# Mutating a nanobody against an actinomycete carrier domain protein

The target was a carrier domain-containing protein from Actinomycetes, and the binder was a 122-residue nanobody.

Target sequence: MSENDRVLVDALTDLVRRTAYQICGEQPGVPQPEQLSDLDSFSVVQVLLELEKSTELMLLEELGSFRGSTFEELAENIVEIARDRNATPELAGRVRDLASSDQAPSA

Starting nanobody: QVQLVESGGGLVQAGGSLRLSCAASGLTFRIKDMGWFRQAPGKEREFVAAIYRDGNTHYADSVKGRFTISRDNSKNTQYLQMNSLKPEDTAVYYCAAPIEDDSGSLIGGIYWGQGTQVTVSS

Computed backbone of the complex, before any changes:
Amino acid sequence: MSENDRVLVDALTDLVRRTAYQICGEQPGVPQPEQLSDLDSFSVVQVLLELEKSTELMLLEELGSFRGSTFEELAENIVEIARDRNATPELAGRVRDLASSDQAPSA
Amino acid sequence: QVQLVESGGGLVQAGGSLRLSCAASGLTFRIKDMGWFRQAPGKEREFVAAIYRDGNTHYADSVKGRFTISRDNSKNTQYLQMNSLKPEDTAVYYCAAPIEDDSGSLIGGIYWGQGTQVTVSS
């Protein structure tokens, strides 16, 4: 894994984690997850849909075989999807912009 | 295989109500939770509501207090009661059911229905 890929995966892992916290925080009685596999399947779908907005990738359609349990494993898969579409620079830019924002991304 | 079939969409005036139904057939033992997503023209598909096997529900902020999800497990059917409809609710509404594999693990798949159009005129 290149240094640039490592930086992108780390930033995406943080985005994935924050998104999971947001989705679970909106549900009464649902604890903050420690990893992706702590979420029920509908919450995972919601996380993926929010990430589609942030990354502009079609994650639900591309992640059909994903079987990871951690936020980092999902982030790694998203980078691979972007790489397959030659969209890694665009993804890196979006993630960087979101990390520097004081405001939540608009829906 | 599982098939999800939506019904109940249509044209309604703002402030009106519609009730959507989604019937599941086939290998329905693979379905635990059910829900609704919607997609407006030029927008990405967004979560609307979910009902879990234990009866718990969750709603997107934009529909809380106006939409009510329910299910009848004996009929493998879920319902979305939509009240106080707004033009912003105009979208294709999709029934959704996440997929578990035979070992009970969440897999990265979901069954989608074909969608039913809801149009709310001002």
């Amino acid at each position: 894994m290149s240094e640039n890929d490592r930086v992108l995966v780390d930033a995406l892992t943080d985005l994935v984690r924050r998104t999971a916290y947001q989705i679970c925080g909106e549900q009464p009685g649902v604890p903050q997850p420690e990893q992706l596999s702590d979420l029920d399947s509908f919450s995972v779908v919601q996380v993926l849909l929010e990430l589609e907005k942030s990354t502009e990738l079609m994650l639900l359609e591309e992640l059909g075989s994903f079987r990871g349990s951690t936020f980092e494993e999902l982030a790694e898969n998203i980078v691979e999807i972007a790489r397959d579409r030659n969209a890694t620079p665009e993804l890196a830019g979006r993630v960087r912009d979101l990390a520097s924002s004081d405001q939540a991304p608009s829906a | 295989q599982v098939q999800l079939v939506e019904s109940g969409g249509g044209l309604v005036q703002a402030g009106g109500s519609l009730r959507l139904s989604c019937a599941a057939s086939g290998l329905t033992f693979r379905i635990k939770d059910m829900g609704w997503f919607r997609q407006a023209p030029g927008k990405e598909r967004e979560f609307v509501a979910a009902i879990y096997r234990d009866g718990n529900t969750h709603y997107a902020d934009s529909v809380k207090g106006r939409f009510t999800i329910s299910r009848d497990n004996s009929k493998n059917t879920q319902y979305l009661q939509m009240n106080s409809l707004k033009p912003e609710d105009t979208a294709v509404y999709y029934c959704a059911a996440p997929i578990e594999d035979d070992s009970g693990s969440l897999i990265g798949g979901i069954y989608w229905g074909q969608g039913t159009q809801v149009t709310v005129s001002s």

The site spanned helical target residues, including Ser41, Phe42, Val44, Val45, Leu48 and Leu60, and loop residues such as Gln27, Asp40, Phe66 and Arg67. Numbering runs sequentially along each chain rather than by an antibody scheme, and all mutations were in the nanobody. Every structure, and every gain, loss or tie, was computed rather than measured.

## Round 1: proline 98 to phenylalanine

Changing proline 98 to phenylalanine in CDR3 made predicted binding far stronger than that of the starting design. Proline had rested against the target's Ser41 and Phe42. The larger ring kept both and reached Val45, plausibly covering this greasy patch better. Nearby, the nanobody's Leu106 gained a backbone hydrogen bond to target Phe66. This variant became the running best.

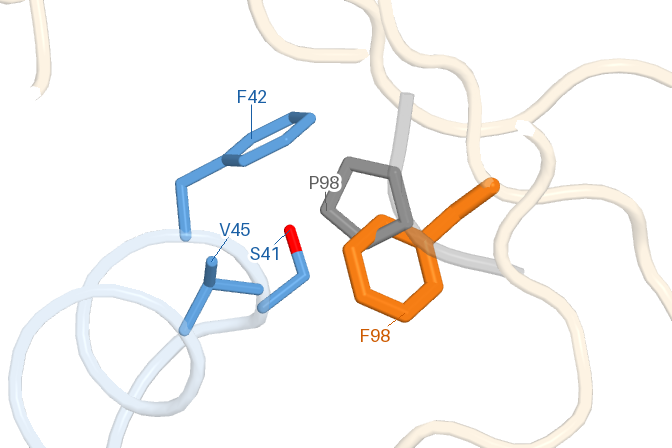
Proline 98 to phenylalanine beside target Ser41, Phe42 and Val45, with the old side chain gray, the new one orange and the target blue. Throughout, dashed lines are the polar contacts of just the one model drawn; the description keeps to bonds found in a majority of the models.

## Round 2: tyrosine 52 to methionine

The sequence carrying tyrosine 52 to methionine, in CDR2, was predicted to bind more loosely. Tyrosine had hydrogen-bonded to the target's Asp40 and lain against both Asp40 and Phe42. Methionine, with neither hydroxyl nor ring, only pressed on Asp40, which probably explains the drop. Tyr52 stayed.

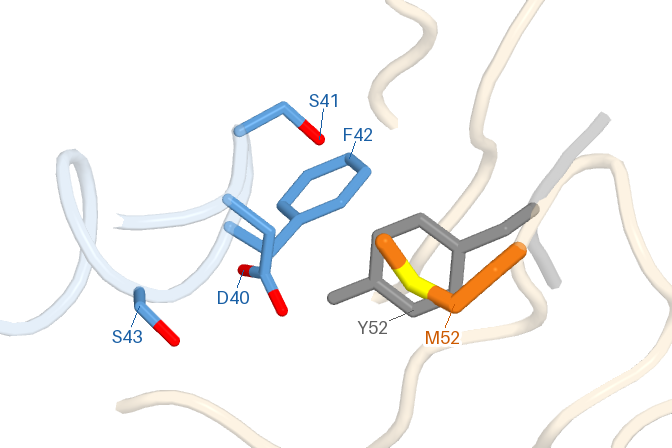
Tyrosine 52 to methionine near target Asp40, Ser41 and Phe42.

## Round 3: tyrosine 52 to valine

Tyrosine 52 to valine was predicted to disfavor the complex strongly. The short, branched side chain made no lasting contact, giving up the target's Asp40 and Phe42 altogether. Together with methionine, it suggested that this position needs reach as well as a polar tip.

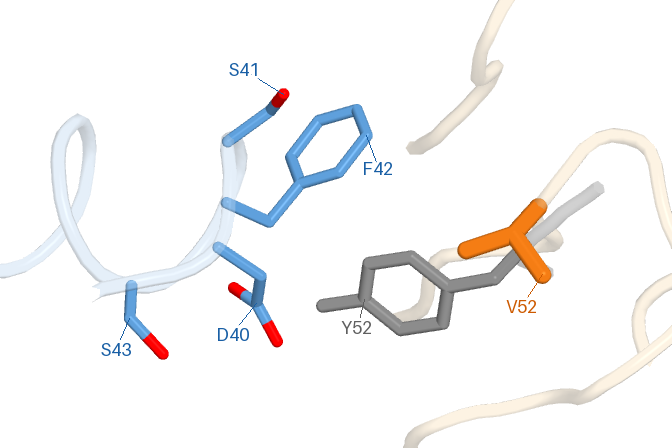
Tyrosine 52 to valine near target Asp40, Ser41 and Phe42.

## Round 4: aspartate 33 to valine

The model suggested that aspartate 33 to valine, in CDR1, greatly loosened binding. Both residues touched the target's Phe42, but only aspartate could hydrogen-bond to target Ser41. Losing that bond was a likely cause, though several CDR2 contacts shifted too. Asp33 stayed.

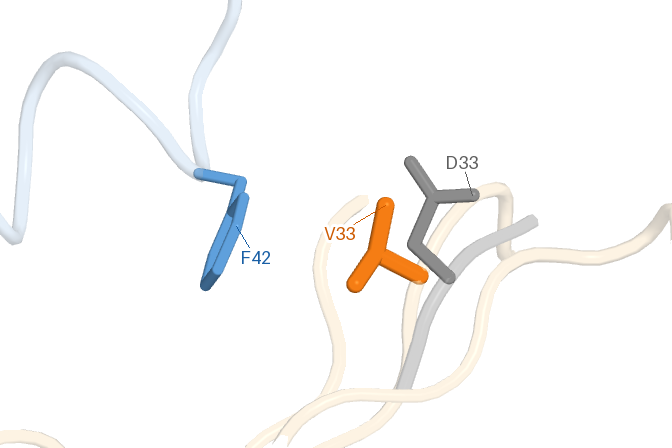
Aspartate 33 to valine beside target Phe42, with the old binder laid onto the new pose.

## Round 5: histidine 58 to asparagine, serine 105 to glycine, isoleucine 107 to valine

With histidine 58 to asparagine, serine 105 to glycine and isoleucine 107 to valine, predicted binding was about on par with the running best. In CDR2, Asn58 preserved histidine's hydrogen bond to target Gln27. In CDR3, Gly105 lost serine's bonds to the backbone of target Gly64 and Phe66, while Val107 kept target Leu60 but let go of Leu48 and Leu63. Either those contacts mattered little or the effects cancelled. None of the three was adopted here.

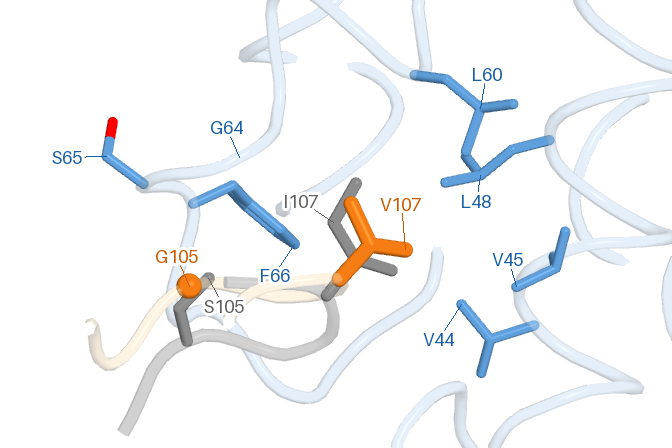
Isoleucine 107 to valine and serine 105 to glycine near target Leu48, Leu60, Gly64 and Phe66.

## Round 6: serine 105 to alanine

Serine 105 to alanine raised the predicted affinity. Alanine gave up the hydrogen bonds to the backbone of target Gly64 and Phe66 and simply nestled against target Ser65. The contacts do not explain the gain well, though a hydroxyl's bonds may barely repay the cost of shedding water. This variant became the running best.

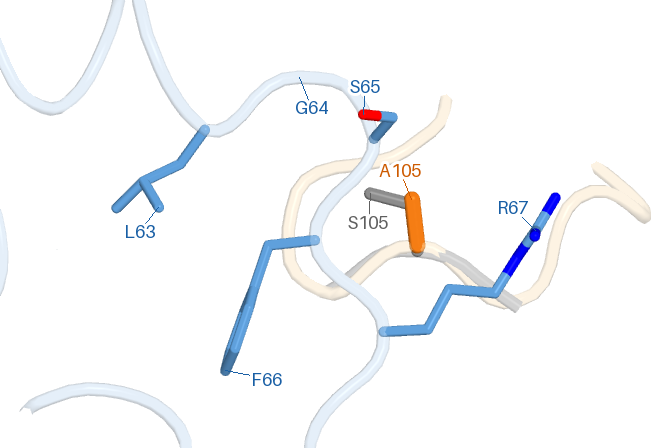
Serine 105 to alanine beside the target loop from Leu63 to Arg67.

## Round 7: glycine 35 to valine, alanine 97 to glycine, phenylalanine 98 to tryptophan

The variant combining glycine 35 to valine, alanine 97 to glycine and phenylalanine 98 to tryptophan was expected to associate less readily. The nanobody docked differently. Val35, in CDR1, took over the target's Ser41, Phe42 and Val45, where Phe98 had been. Trp98 lay toward target Ser37, Asp40 and Val44 and bonded to the backbone of Leu39, while position 97 remained marginal. Crowding may have forced the move, and the set was dropped.

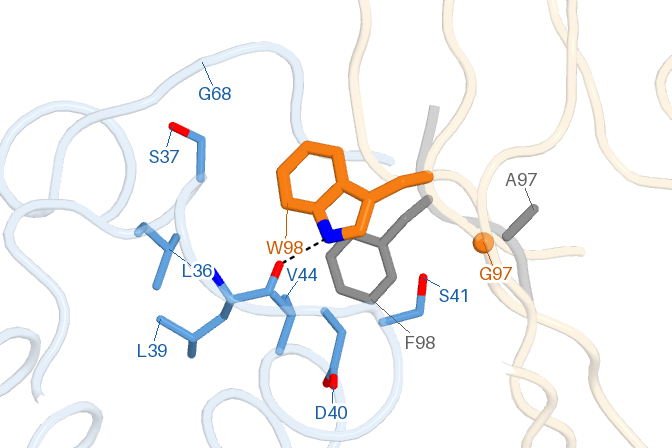
Phenylalanine 98 to tryptophan and alanine 97 to glycine near target Ser37, Leu39, Asp40, Ser41 and Val44, with the old binder laid onto the new pose.

## Round 8: aspartate 33 to glutamate, phenylalanine 98 to tyrosine, isoleucine 107 to phenylalanine

The sequence with aspartate 33 to glutamate, phenylalanine 98 to tyrosine and isoleucine 107 to phenylalanine bound far more loosely in the prediction. Glu33 retained the bond to target Ser41, and Phe107 touched more of the target's hydrophobic residues, though no longer Leu60. Tyr98 lost target Phe42 and Val45, making it a suspect, but its effect was not isolated.

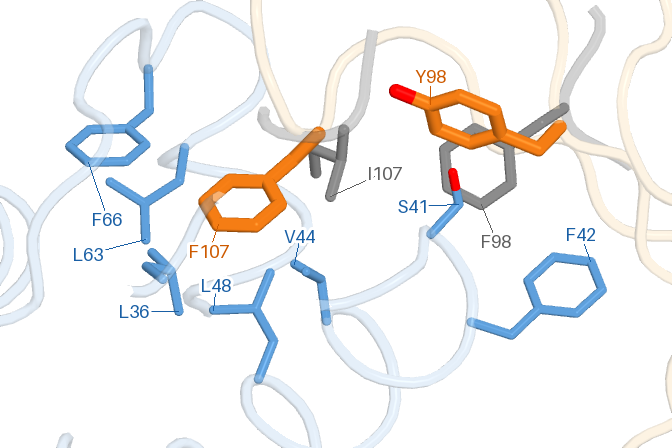
Isoleucine 107 to phenylalanine and phenylalanine 98 to tyrosine among target Ser41, Phe42, Val44, Leu48, Leu63 and Phe66.

## Round 9: histidine 58 to asparagine, isoleucine 107 to leucine, isoleucine 110 to leucine

Together, histidine 58 to asparagine, isoleucine 107 to leucine and isoleucine 110 to leucine were predicted to favor the complex. Asn58 restored a hydrogen bond to target Gln27 that histidine had lost in round 6. Leu107 held target Leu48 and Leu60 but released Leu63, and CDR3's position 110 still only grazed target Val45. The amide pairing may have helped, but no single mutation can take the credit. All three joined the running best.

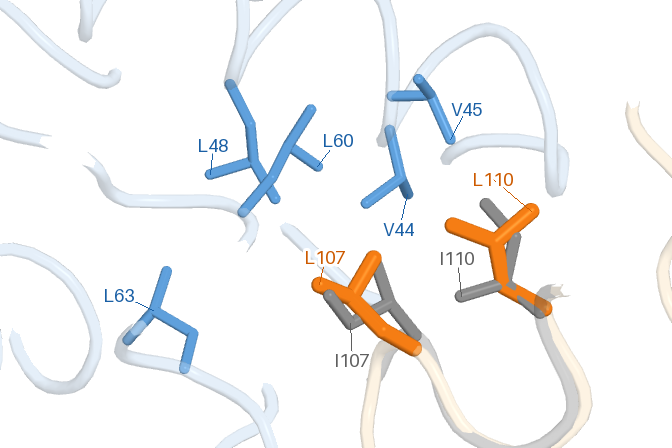
Isoleucines 107 and 110 to leucine near target Val45, Leu48, Leu60 and Leu63.

## Round 10: tyrosine 52 to valine, alanine 97 to leucine, glycine 104 to glutamine

Modeling suggested that tyrosine 52 to valine, alanine 97 to leucine and glycine 104 to glutamine jointly loosened binding. Val52 again abandoned the target's Asp40 and Phe42, the probable cause given round 3. In CDR3, Leu97 and Gln104 merely brushed target Phe42 and Arg67, respectively. The set was dropped.

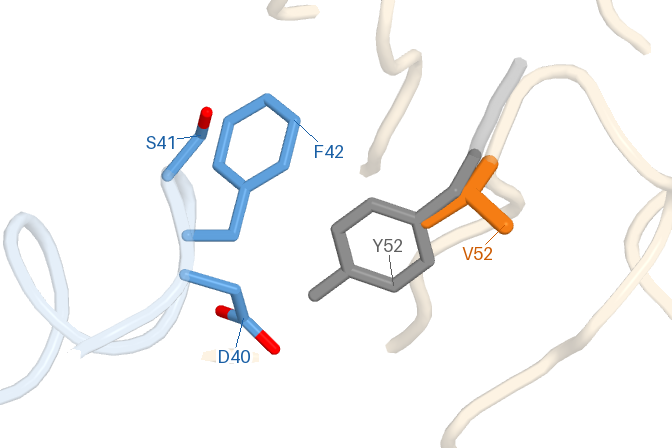
Tyrosine 52 to valine near target Asp40, Ser41 and Phe42.

## Round 11: alanine 97 to tyrosine

For alanine 97 to tyrosine, computed binding was about level with the running best. Alanine had hardly reached target Phe42, and tyrosine found no stable partner, so this side chain probably points away from the interface. Ala97 stayed.

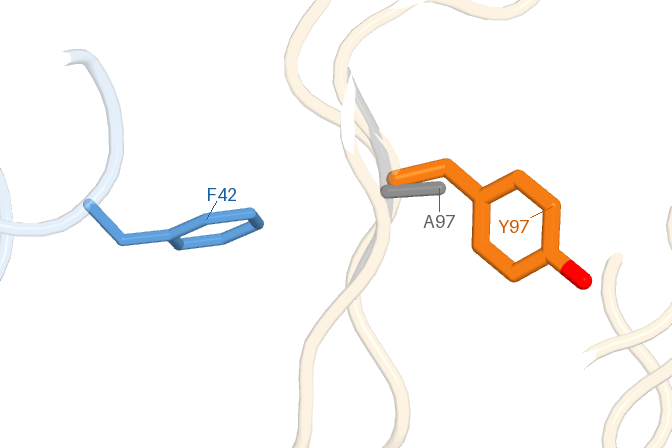
Alanine 97 to tyrosine near target Phe42.

## Round 12: glycine 35 to proline

Glycine 35 to proline sharply lowered the predicted affinity. Proline met target Phe42 more fully than glycine had, but the nanobody's Asp33 lost Phe42 and its Tyr52 lost target Asp40. Proline is rigid and lacks a backbone NH, so it may have distorted the strand supporting these neighbors.

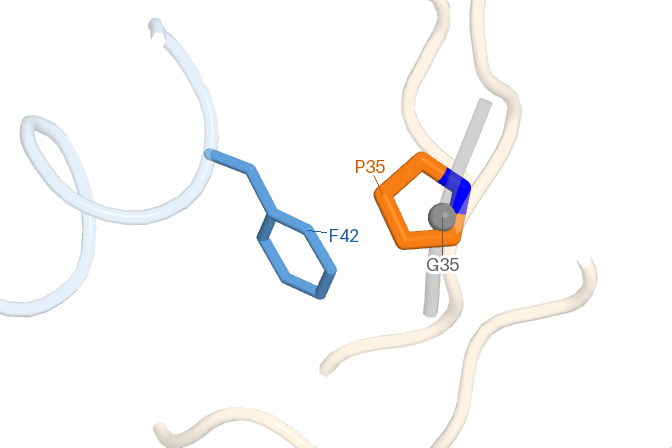
Glycine 35 to proline beside target Phe42.

## Round 13: aspartate 33 to leucine

The aspartate 33 to leucine variant was expected to associate much less readily. Like valine, leucine kept target Phe42 but could not bond to target Ser41. This time no other contact was lost, strengthening the inference that the polar interaction mattered.

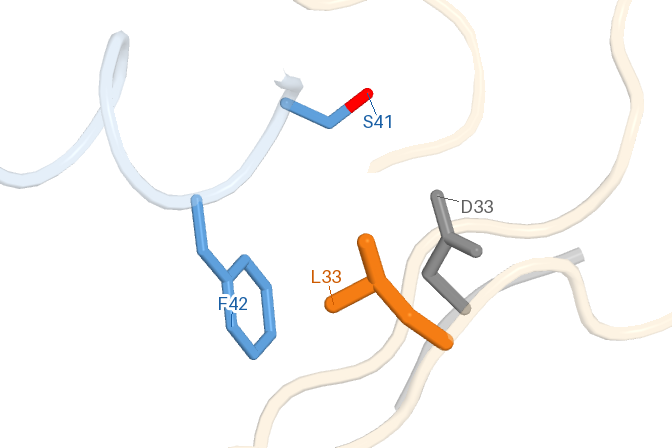
Aspartate 33 to leucine beside target Ser41 and Phe42.

## Round 14: serine 103 to glycine, leucine 107 to glutamine, leucine 110 to phenylalanine

With serine 103 to glycine, leucine 107 to glutamine and leucine 110 to phenylalanine, modeled binding was far looser. Position 103 lost its backbone bond to target Arg67, and polar Gln107 left target Leu48 and Leu60 for Arg67. The nanobody's Leu106 also lost target Leu36, Val44 and its backbone bond to Phe66. Phe110 settled onto target Val45, but apparently could not offset CDR3's broader loss of grip.

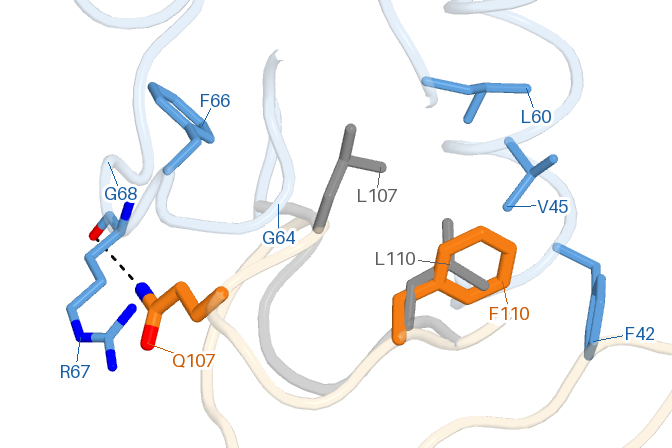
Leucine 107 to glutamine and leucine 110 to phenylalanine near target Val45, Leu60, Phe66 and Arg67, with the old binder laid onto the new pose.

## Round 15: methionine 34 to arginine

Methionine 34 to arginine, in CDR1, was predicted to leave complex formation essentially unaffected. Both residues only skimmed target Phe42, so the new charge probably had little to interact with across the interface. Met34 stayed.

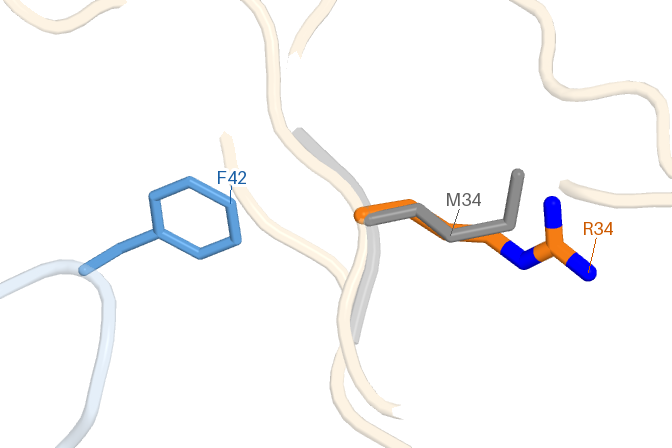
Methionine 34 to arginine near target Phe42.

## Round 16: asparagine 58 to phenylalanine, phenylalanine 98 to proline, alanine 105 to tyrosine

The model indicated that asparagine 58 to phenylalanine, phenylalanine 98 to proline and alanine 105 to tyrosine greatly loosened binding. Phe58 traded the bond to target Gln27 for contact with Val30, Pro98 kept only target Phe42, and Tyr105 found no lasting partner. The nanobody's Asp33 and Ser103 lost their hydrogen bonds as well. Undoing round 1 probably contributed.

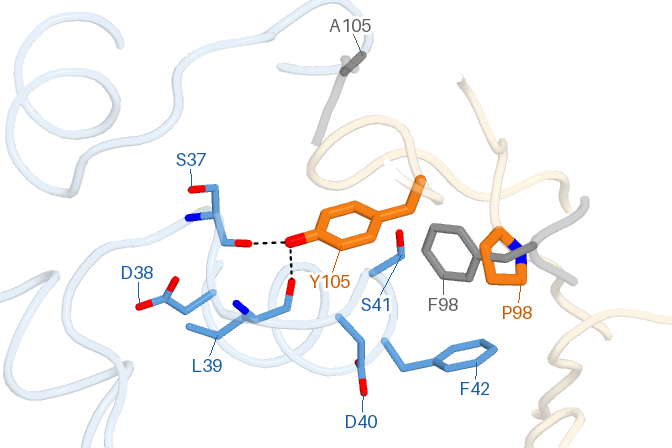
Alanine 105 to tyrosine and phenylalanine 98 to proline, shown with target Ser37 through Phe42 and the old binder laid onto the new pose.

## Round 17: tyrosine 52 to methionine, phenylalanine 98 to leucine, alanine 105 to tyrosine

With tyrosine 52 to methionine, phenylalanine 98 to leucine and alanine 105 to tyrosine, predicted binding was far weaker than that of the running best. Met52 scarcely reached target Asp40, Leu98 kept only target Ser41, and the nanobody's Asp33 lost its bond to that serine. Tyr105 leaned on target Ser65 and Arg67, which seemingly could not replace two aromatic rings around target Phe42.

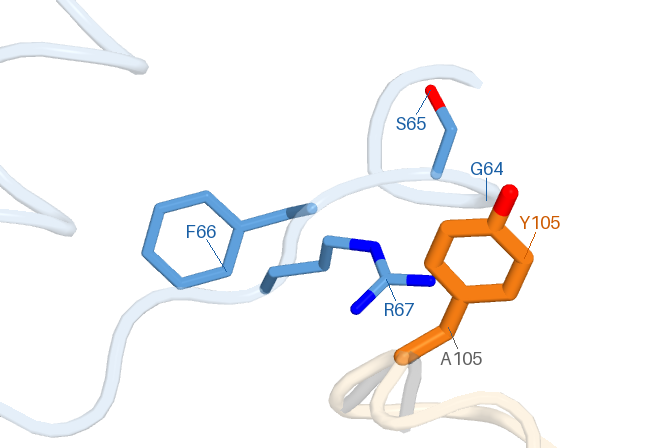
Alanine 105 to tyrosine beside target Gly64, Ser65, Phe66 and Arg67.

## The overall best design

The round 9 design finished on top, carrying Asn58, Phe98, Ala105, Leu107 and Leu110. It was predicted to bind far better than the start, with a confidently modeled interface.

Final nanobody: QVQLVESGGGLVQAGGSLRLSCAASGLTFRIKDMGWFRQAPGKEREFVAAIYRDGNTNYADSVKGRFTISRDNSKNTQYLQMNSLKPEDTAVYYCAAFIEDDSGALLGGLYWGQGTQVTVSS

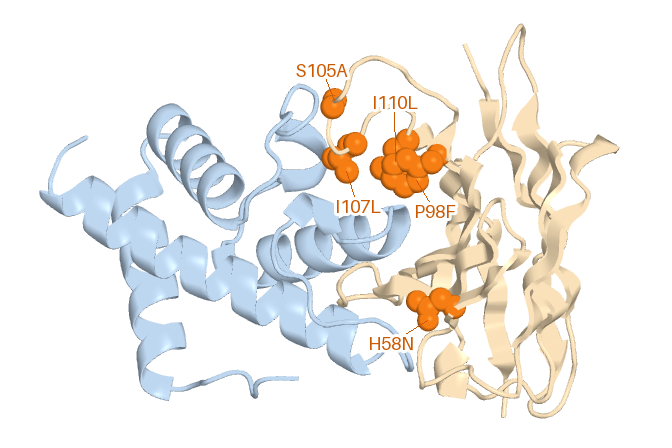
The whole final complex, with the target pale blue, the nanobody pale orange and the side chains that differ from the start as orange spheres.

## What this target wants

The predictions favored a hydrophobic cover over the target's Phe42 and Val45, supplied by the nanobody's Phe98 and its framework Phe37, which was never varied. Around that cover, they favored Asp33 bonding to target Ser41 and Tyr52 reaching both target Asp40 and Phe42. Asn58 suited target Gln27, although its own contribution was not isolated.

Along CDR3, the favored design had a small alanine at 105, Leu106 against target Leu36, Val44 and Phe66, and an aliphatic residue at 107 against target Leu48 and Leu60. Backbone bonds from positions 103 and 106 held the target's loop. Positions 34 and 97 each tolerated a substitution without gain.

The predictions argued against hydrophobic replacements for Asp33, methionine or valine at 52, and proline at 35. Combinations that replaced Phe98 or made position 107 polar also fared poorly, though the blame there could not be assigned to one mutation.